# Tuning a nanobody against a RelE/ParE family toxin

A helical phenylalanine is the landmark of this site, with arginines and glutamates before it in the sequence and a histidine in a loop beyond. The target is a type II toxin-antitoxin system RelE/ParE family toxin from Nisaea, and the binder is a nanobody. Every structure and effect described here is computed, so predictions rather than assays decide each outcome.

Target sequence: MKWRLEIDARAAKELRTFPADIKARILRIGELLTEFGPENVGQPHVRHLKDKLWEIRASGRDGIGRALYFITEGRRIVILSVFIKKTRKAPDRETAKAIKRMLDHG

Starting binder: QVQLQESGGGLVQPGGSLRLSCAASGSSISGHDVGWYRQAPGKQREPVAISITEGSHIYAEPVKGRFTISRDNAQNKVYLQMNSLKPEDTAVYYCWLYYLSTMTKSWGQGTQVTVSS

This is the structural model for those sequences.
């Protein structure tokens, strides 16, 4: 039926430090996922990373915000971690963090 | 605040086509998400299509392959080409524009589309 967007409390803390435009765009793409369903929102806004893990890419004036999320039972979309990178840089630490948090949500 | 005025609705037979237009004034659509929602009698308003910034488009599952959203930033207009129309497409269609800075939407007045034999 309806999709719901949730954000891990730790990711919400991370998001508070983001530039306003990047934060707003991340939340907007999250809203699109709930409005249209995650299977109907694709690149360049989201991409699959591995297993259950997905990534939101949100462009802003001074960089690209990234939010790692997964889709779970009950039509829930859960944002697990957020970070900003202007260029590629090993997201392995952020991916590992997201996977660890994902286990907390079941 | 932008003002939005839809046009192009009407009565059409199943299998037919209509082209909706949305004229914007008071603000440019350039740089904004713009799109179409619809509301059938007795139902909740549902998303139809969205044009994100200047190229990315997202479609609701029931309209994929049949509807095409486009925008003309120079003329400050948004369009919805509706092909292969079905009775279940009968609804009031609303144009909208999203303000990222305030996280709010501005809505048009709506235009009626009726698909009936």
């Amino acid at each position: 039926m309806k999709w719901r967007l949730e954000i891990d409390a730790r990711a919400a803390k991370e998001l508070r430090t983001f530039p306003a435009d990047i934060k707003a765009r991340i939340l907007r793409i999250g809203e699109l996922l709930t409005e249209f369903g995650p299977e109907n929102v694709g690149q360049p806004h989201v991409r699959h990373l591995k297993d259950k893990l997905w990534e939101i890419r949100a462009s802003g004036r001074d960089g690209i915000g990234r939010a790692l999320y997964f889709i779970t039972e009950g039509r829930r979309i859960v944002i697990l971690s957020v970070f900003i990178k202007k260029t590629r840089k090993a997201p392995d630490r952020e991916t590992a963090k997201a996977i660890k948090r994902m286990l907390d949500h079941g | 605040q932008v003002q939005l005025q839809e046009s192009g609705g009407g009565l059409v037979q199943p299998g037919g086509s209509l082209r909706l237009s949305c004229a914007a004034s008071g603000s440019s659509i350039s740089g904004h998400d713009v799109g179409w929602y619809r509301q059938a009698p007795g139902k909740q308003r549902e998303p139809v299509a969205i044009s994100i910034t200047e190229g990315s488009h997202i479609y609701a599952e029931p309209v994929k392959g049949r509807f095409t959203i486009s925008r003309d930033n120079a003329q400050n207009k948004v369009y919805l080409q509706m092909n292969s129309l079905k009775p279940e497409d009968t609804a009031v269609y609303y144009c909208w524009l999203y303000y990222l800075s305030t996280m709010t939407k501005s809505w048009g007045q709506g235009t009626q589309v009726t698909v009936s034999s």

Residues are numbered sequentially along each chain, without an antibody numbering scheme. Each trial makes a swap in the current lead, the best design so far, which is initially the starting binder.

## Trial 1: L100T

The binder's Leu100, in CDR3, rests against the target's helical Ala24, Arg25 and Arg28. What consequence does L100T have for predicted binding?

Predicted binding becomes weaker, so Leu100 stays. Threonine only grazes Ala24 and Arg25, and probably gives up leucine's packing without gaining a useful polar contact.

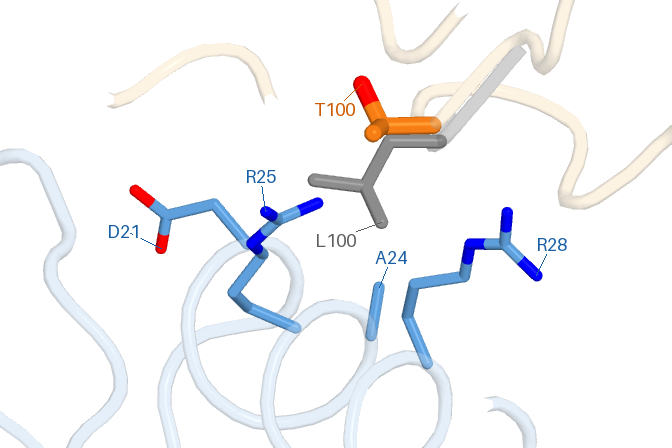
L100T beside the target's Asp21, Ala24, Arg25 and Arg28, with the old side chain gray, the new one orange and target residues blue. Here and below, any dashes link polar atoms that lie close in one sampled model; the description keeps to bonds found in a majority of the models.

## Trial 2: I52Y

In CDR2, the binder's Ile52 leans on His45 in a target loop. Would I52Y strengthen the modelled grip?

No, the modelled grip is far weaker, and the swap is dropped. The variant cannot be placed reliably on the target, so its contacts are unknown. Tyrosine may be too large for the space beside His45.

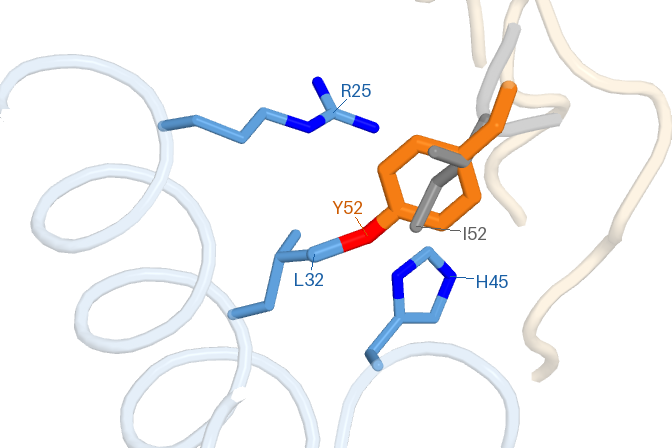
I52Y with the target's Arg25, Leu32 and His45.

## Trial 3: Y59F

The binder's Tyr59, in CDR2, only brushes the target's Phe36 and Asn40. Does Y59F help, hurt or leave predicted binding alone?

The predicted effect is about neutral, and the current lead keeps Tyr59. Phenylalanine makes the same faint contacts, suggesting that the hydroxyl contributes little here.

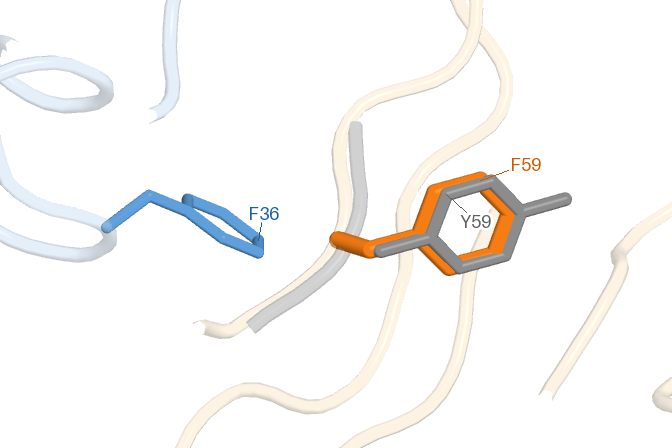
Y59F near the target's Phe36.

## Trial 4: I58D

The binder's Ile58, also in CDR2, lies against the target's Phe36 and Val41. What does I58D do to computed binding?

Computed binding becomes much weaker, so Ile58 remains. No trustworthy arrangement of the complex emerges. Aspartate probably removes hydrophobic packing while forcing a charge against nonpolar side chains, which cannot replace the water it sheds.

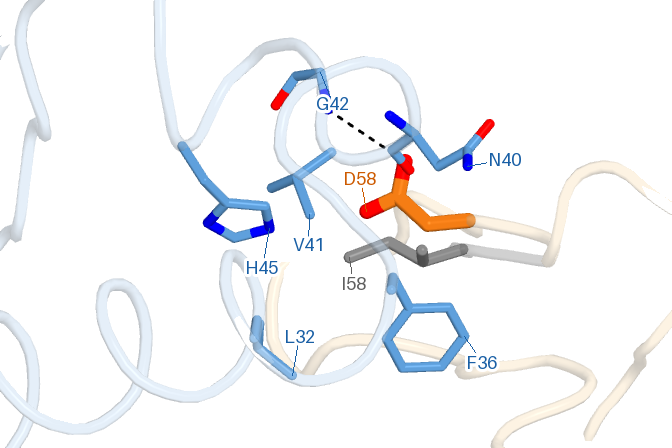
I58D among the target's Leu32, Phe36, Asn40, Val41, Gly42 and His45.

## Trial 5: M103W

In CDR3, the binder's Met103 makes glancing contact with the target's helical Leu27. Would M103W tighten the predicted hold?

No, it loosens the predicted hold and is set aside. Yet tryptophan settles against Leu27, and the binder's Ile50 gains contact with the target's Leu32. These contacts do not explain the loss, and they show that added packing need not improve a design.

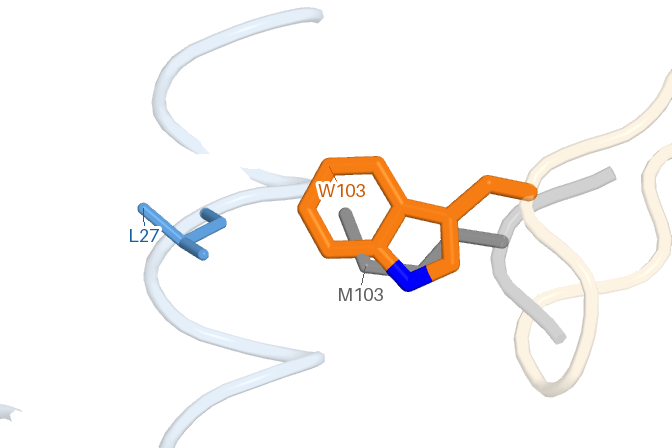
M103W next to the target's Leu27.

## Trial 6: L100S

The binder's Leu100 still covers the target's Ala24, Arg25 and Arg28. Is L100S expected to help, hurt or be neutral?

It hurts predicted binding, and leucine is retained. Serine keeps no consistent contact with the target. Like threonine, it seems too short to replace leucine's packing or form a lasting hydrogen bond.

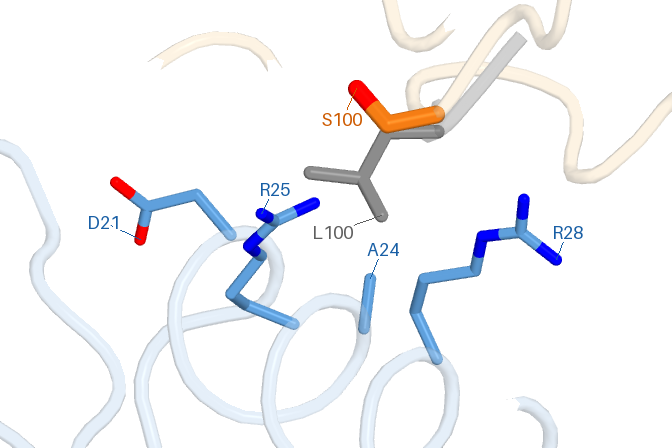
L100S with the target's Asp21, Ala24, Arg25 and Arg28.

## Trial 7: Y98Q

The binder's Tyr98, in CDR3, presses against the target's Arg28. What follows from Y98Q for modelled binding?

Modelled binding becomes far weaker, so Tyr98 stays. The variant's position on the target is uncertain. An aromatic ring offers arginine a broad face for packing and cation–π attraction, which glutamine probably cannot replace.

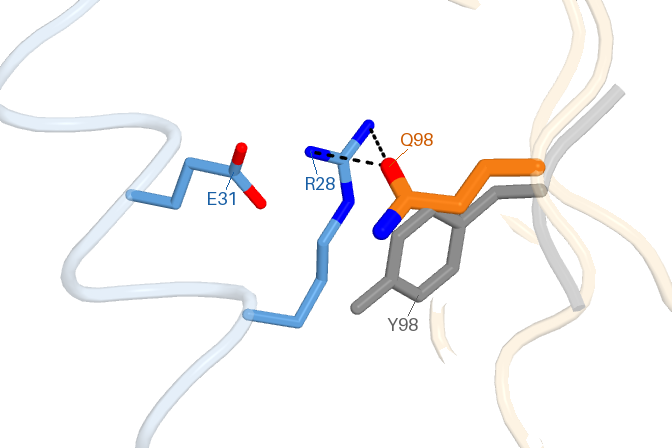
Y98Q near the target's Arg28 and Glu31.

## Trial 8: D33M

In CDR1, the binder's Asp33 forms salt bridges with the target's Arg25 and Arg28. Would D33M strengthen the computed grip?

No, it greatly weakens the computed grip and is discarded. There is no dependable placement from which to read new contacts. Methionine is uncharged, so the likely cost is leaving the arginines without their shared acidic partner.

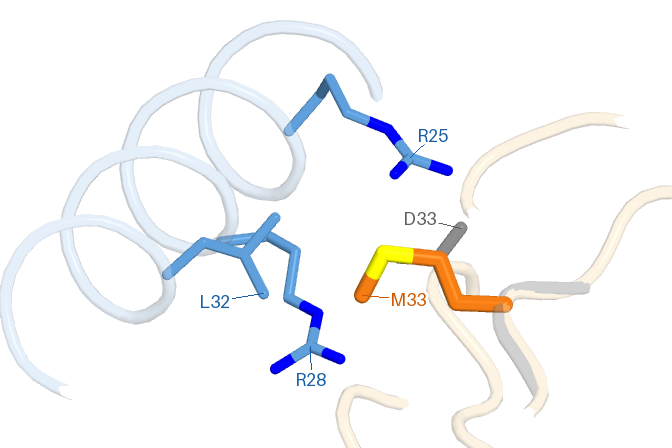
D33M, laid onto the earlier design's pose, with the target's Arg25, Arg28 and Leu32.

## Trial 9: L100D

The binder's Leu100 meets the target's Ala24, Arg25 and Arg28 through packing alone. How does L100D rate in the prediction: helpful, harmful or neutral?

It helps predicted binding, and the L100D design becomes the current lead. Aspartate forms a salt bridge with Arg25. Elsewhere, the binder's Ile50 gains contact with the target's Leu32, while the binder's Lys105 loses its salt bridge to the target's Glu31. A polar group that actually engages the target, as those of threonine and serine do not, appears to outweigh the lost packing.

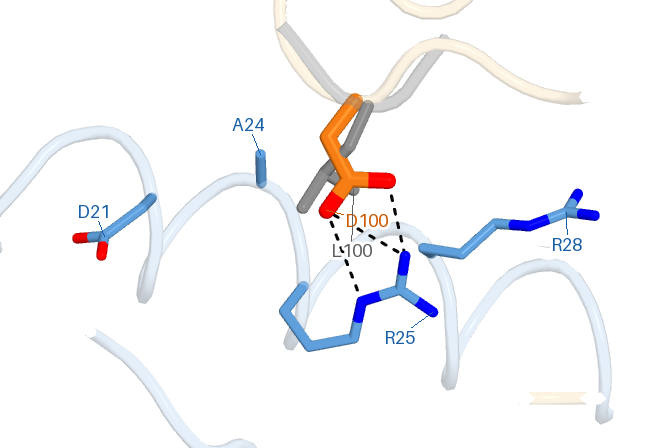
L100D beside the target's Asp21, Ala24, Arg25 and Arg28.

## Trial 10: D33F

The binder's Asp33 pairs with the target's Arg25 and Arg28, and the current lead now has Asp100 at Arg25 too. What consequence does D33F have for predicted binding?

Predicted binding becomes much weaker, and Asp33 is kept. The complex takes no reliable shape. Neither an aromatic ring nor the additional aspartate seems to compensate for the missing salt bridges.

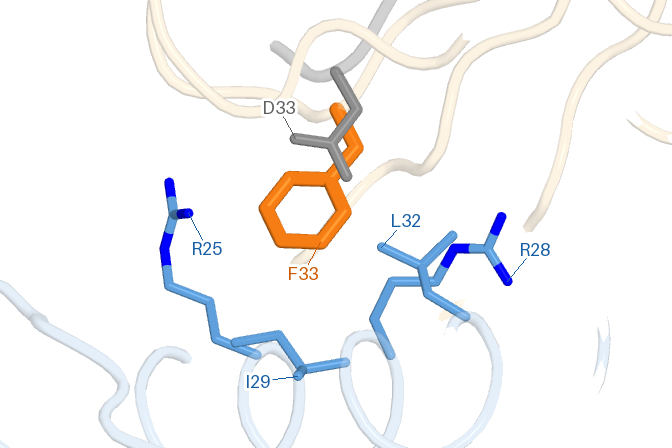
D33F among the target's Arg25, Arg28, Ile29 and Leu32.

## Trial 11: D33S

The binder's Asp33 offers a small, charged side chain to the target's Arg25 and Arg28. Would D33S improve the modelled hold?

No, the modelled hold is far weaker, and the current lead stands. Again, the binder cannot be located with confidence. Serine is small and polar, so crowding alone cannot account for the losses at this position, and the missing charge is the likelier common cause.

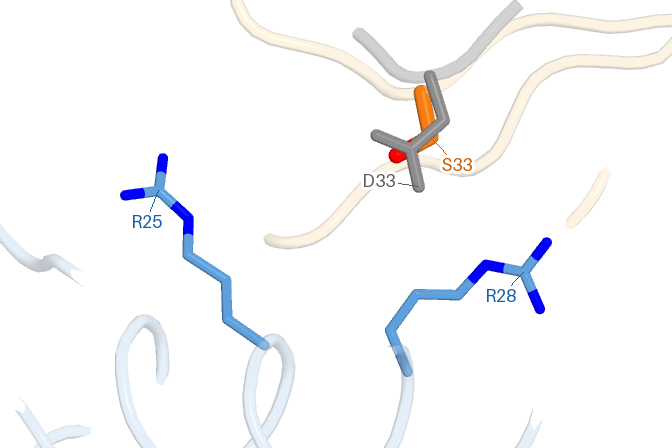
D33S with the target's Arg25 and Arg28.

## Trial 12: D100I

The binder's Asp100 makes a salt bridge to the target's Arg25. Does D100I help, hurt or make no difference to computed binding?

It hurts computed binding, so Asp100 remains. Isoleucine restores leucine-like packing against the target's Ala24, Arg25 and Arg28, and the binder's Lys105 regains its salt bridge to the target's Glu31. Nonpolar contact here is apparently worth less than a well-placed polar interaction.

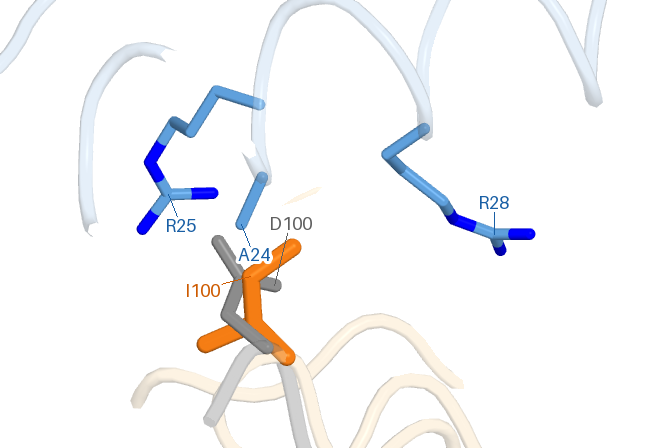
D100I against the target's Ala24, Arg25 and Arg28.

## Trial 13: Y59W

The binder's Tyr59 skims the target's Phe36 and Asn40. How does Y59W affect predicted binding?

Predicted binding becomes weaker, and tyrosine stays. Tryptophan touches the same residues just as lightly, so the contacts leave the result unexplained. Since the smaller phenylalanine is tolerated, the extra bulk may disturb the binder itself.

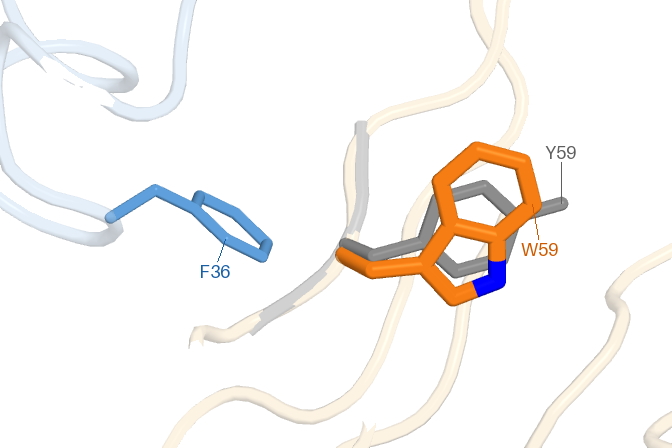
Y59W near the target's Phe36.

## Trial 14: W96F

At the base of CDR3, the binder's Trp96 has only marginal contact with the target's Arg28. Would W96F strengthen the modelled grip?

Yes, it strengthens modelled binding, and the current lead becomes W96F/L100D. Phenylalanine likewise only grazes Arg28. The binder's Lys105 recovers its salt bridge to the target's Glu31, while the binder's Ile50 loses contact with the target's Leu32. The smaller ring may let its neighbours settle better, but the same salt bridge returns with D100I, so it cannot be the whole explanation.

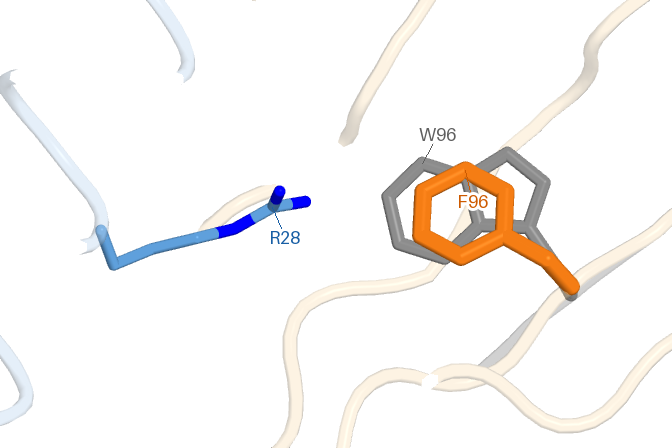
W96F beside the target's Arg28.

## Trial 15: D33Y

The binder's Asp33 continues to bridge the target's Arg25 and Arg28. Is D33Y predicted to be helpful, harmful or neutral?

It hurts predicted binding badly and is not carried forward. No convincing bound arrangement is found. Tyrosine adds a hydroxyl to the aromatic ring but, like methionine, phenylalanine and serine, lacks the negative charge these arginines appear to need.

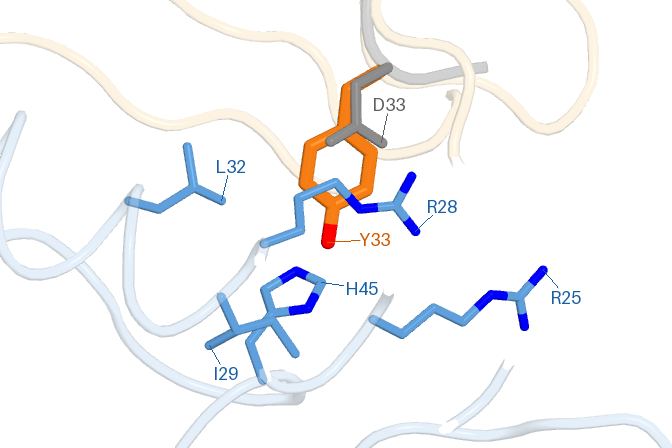
D33Y among the target's Arg25, Arg28, Ile29, Leu32 and His45.

## Trial 16: I52T

The binder's Ile52 makes nonpolar contact with the target's His45. What consequence does I52T have for computed binding?

Computed binding becomes stronger, and the current lead is now I52T/W96F/L100D. Threonine stays against His45 and adds a hydrogen bond to it. Its CDR2 neighbours also engage: Thr53 hydrogen-bonds to the target's Arg25, and Glu54 forms a salt bridge with Arg25 and rests on the target's Pro44. The binder's Lys64 gives up its packing against the target's Asn40. A compact polar side chain probably lets the loop draw closer, which also fits the poor result with bulky tyrosine.

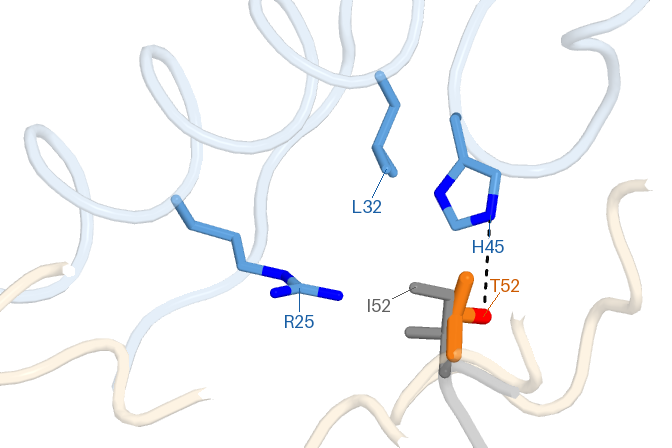
I52T with the target's Arg25, Leu32 and His45.

## Trial 17: D100N

The binder's Asp100 holds its salt bridge with the target's Arg25. Would D100N tighten the predicted grip?

No, predicted binding stays roughly where it was, and the current lead keeps Asp100. Asparagine hydrogen-bonds to the backbone of the target's Asp21 and lies against Ala24 and Arg25. The binder's Tyr37, Lys64 and Met103 gain packing with the target's Glu35, Asn40 and Ala24 respectively, while the binder's Glu61 loses a hydrogen bond to Asn40. Charge therefore seems dispensable at position 100 when other contacts take its place, at least with Glu54 now able to pair with Arg25.

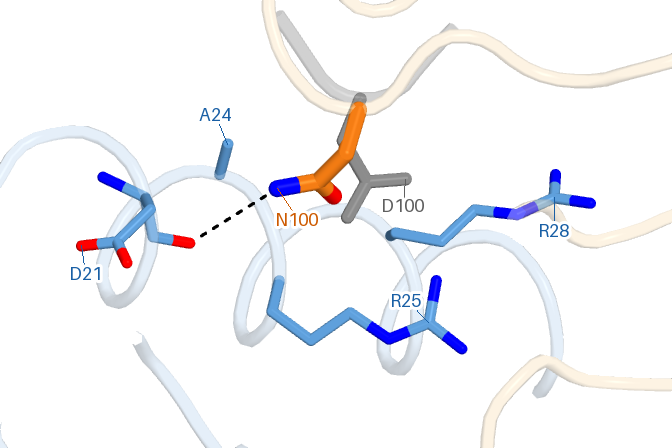
D100N beside the target's Asp21, Ala24, Arg25 and Arg28.

## The resulting design

The best design overall carries I52T/W96F/L100D. It is predicted to bind far better than the starting binder, and its interface is modelled with confidence.

Final binder: QVQLQESGGGLVQPGGSLRLSCAASGSSISGHDVGWYRQAPGKQREPVAISTTEGSHIYAEPVKGRFTISRDNAQNKVYLQMNSLKPEDTAVYYCFLYYDSTMTKSWGQGTQVTVSS

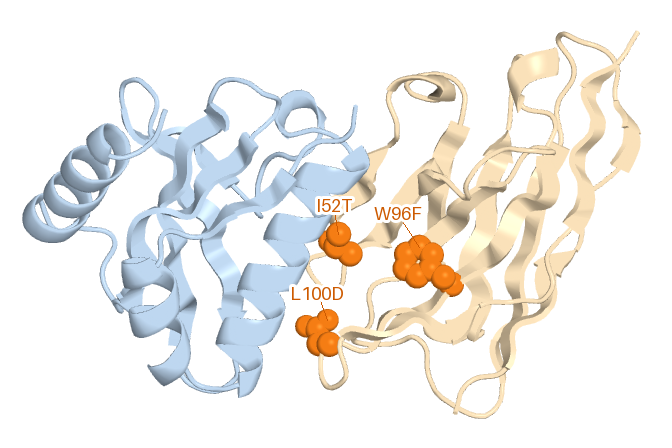
The whole final complex, with the target pale blue, the binder pale orange and the side chains that differ from the start as orange spheres.

## What this target wants

Around the target's Arg25 and Arg28, the predictions favor an acid at binder position 33 and an aromatic ring at 98. At binder position 100 they favor aspartate or asparagine, polar groups that find a partner, over leucine or isoleucine. At 96, phenylalanine is preferred to tryptophan.

Beside the target's His45, they favor a small hydrogen-bonding residue at binder position 52, with Thr53 and Glu54 reaching the target's Arg25. Against the target's Phe36 and Val41, they favor a hydrophobic residue at binder position 58.

Other modelled contacts are never tested by a swap. The binder's Pro47, Ile50 and Ala60 surround the target's Phe36, and its Ser56 hydrogen-bonds to His45. Its Tyr37 and Lys105 engage the target's Glu35, and its Glu61 and Lys64 meet Asn40.

On the binder, the predictions argue most strongly against an uncharged residue at 33, tyrosine at 52, aspartate at 58 and glutamine at 98. They also disfavor serine or threonine at 100 and tryptophan at 59 or 103.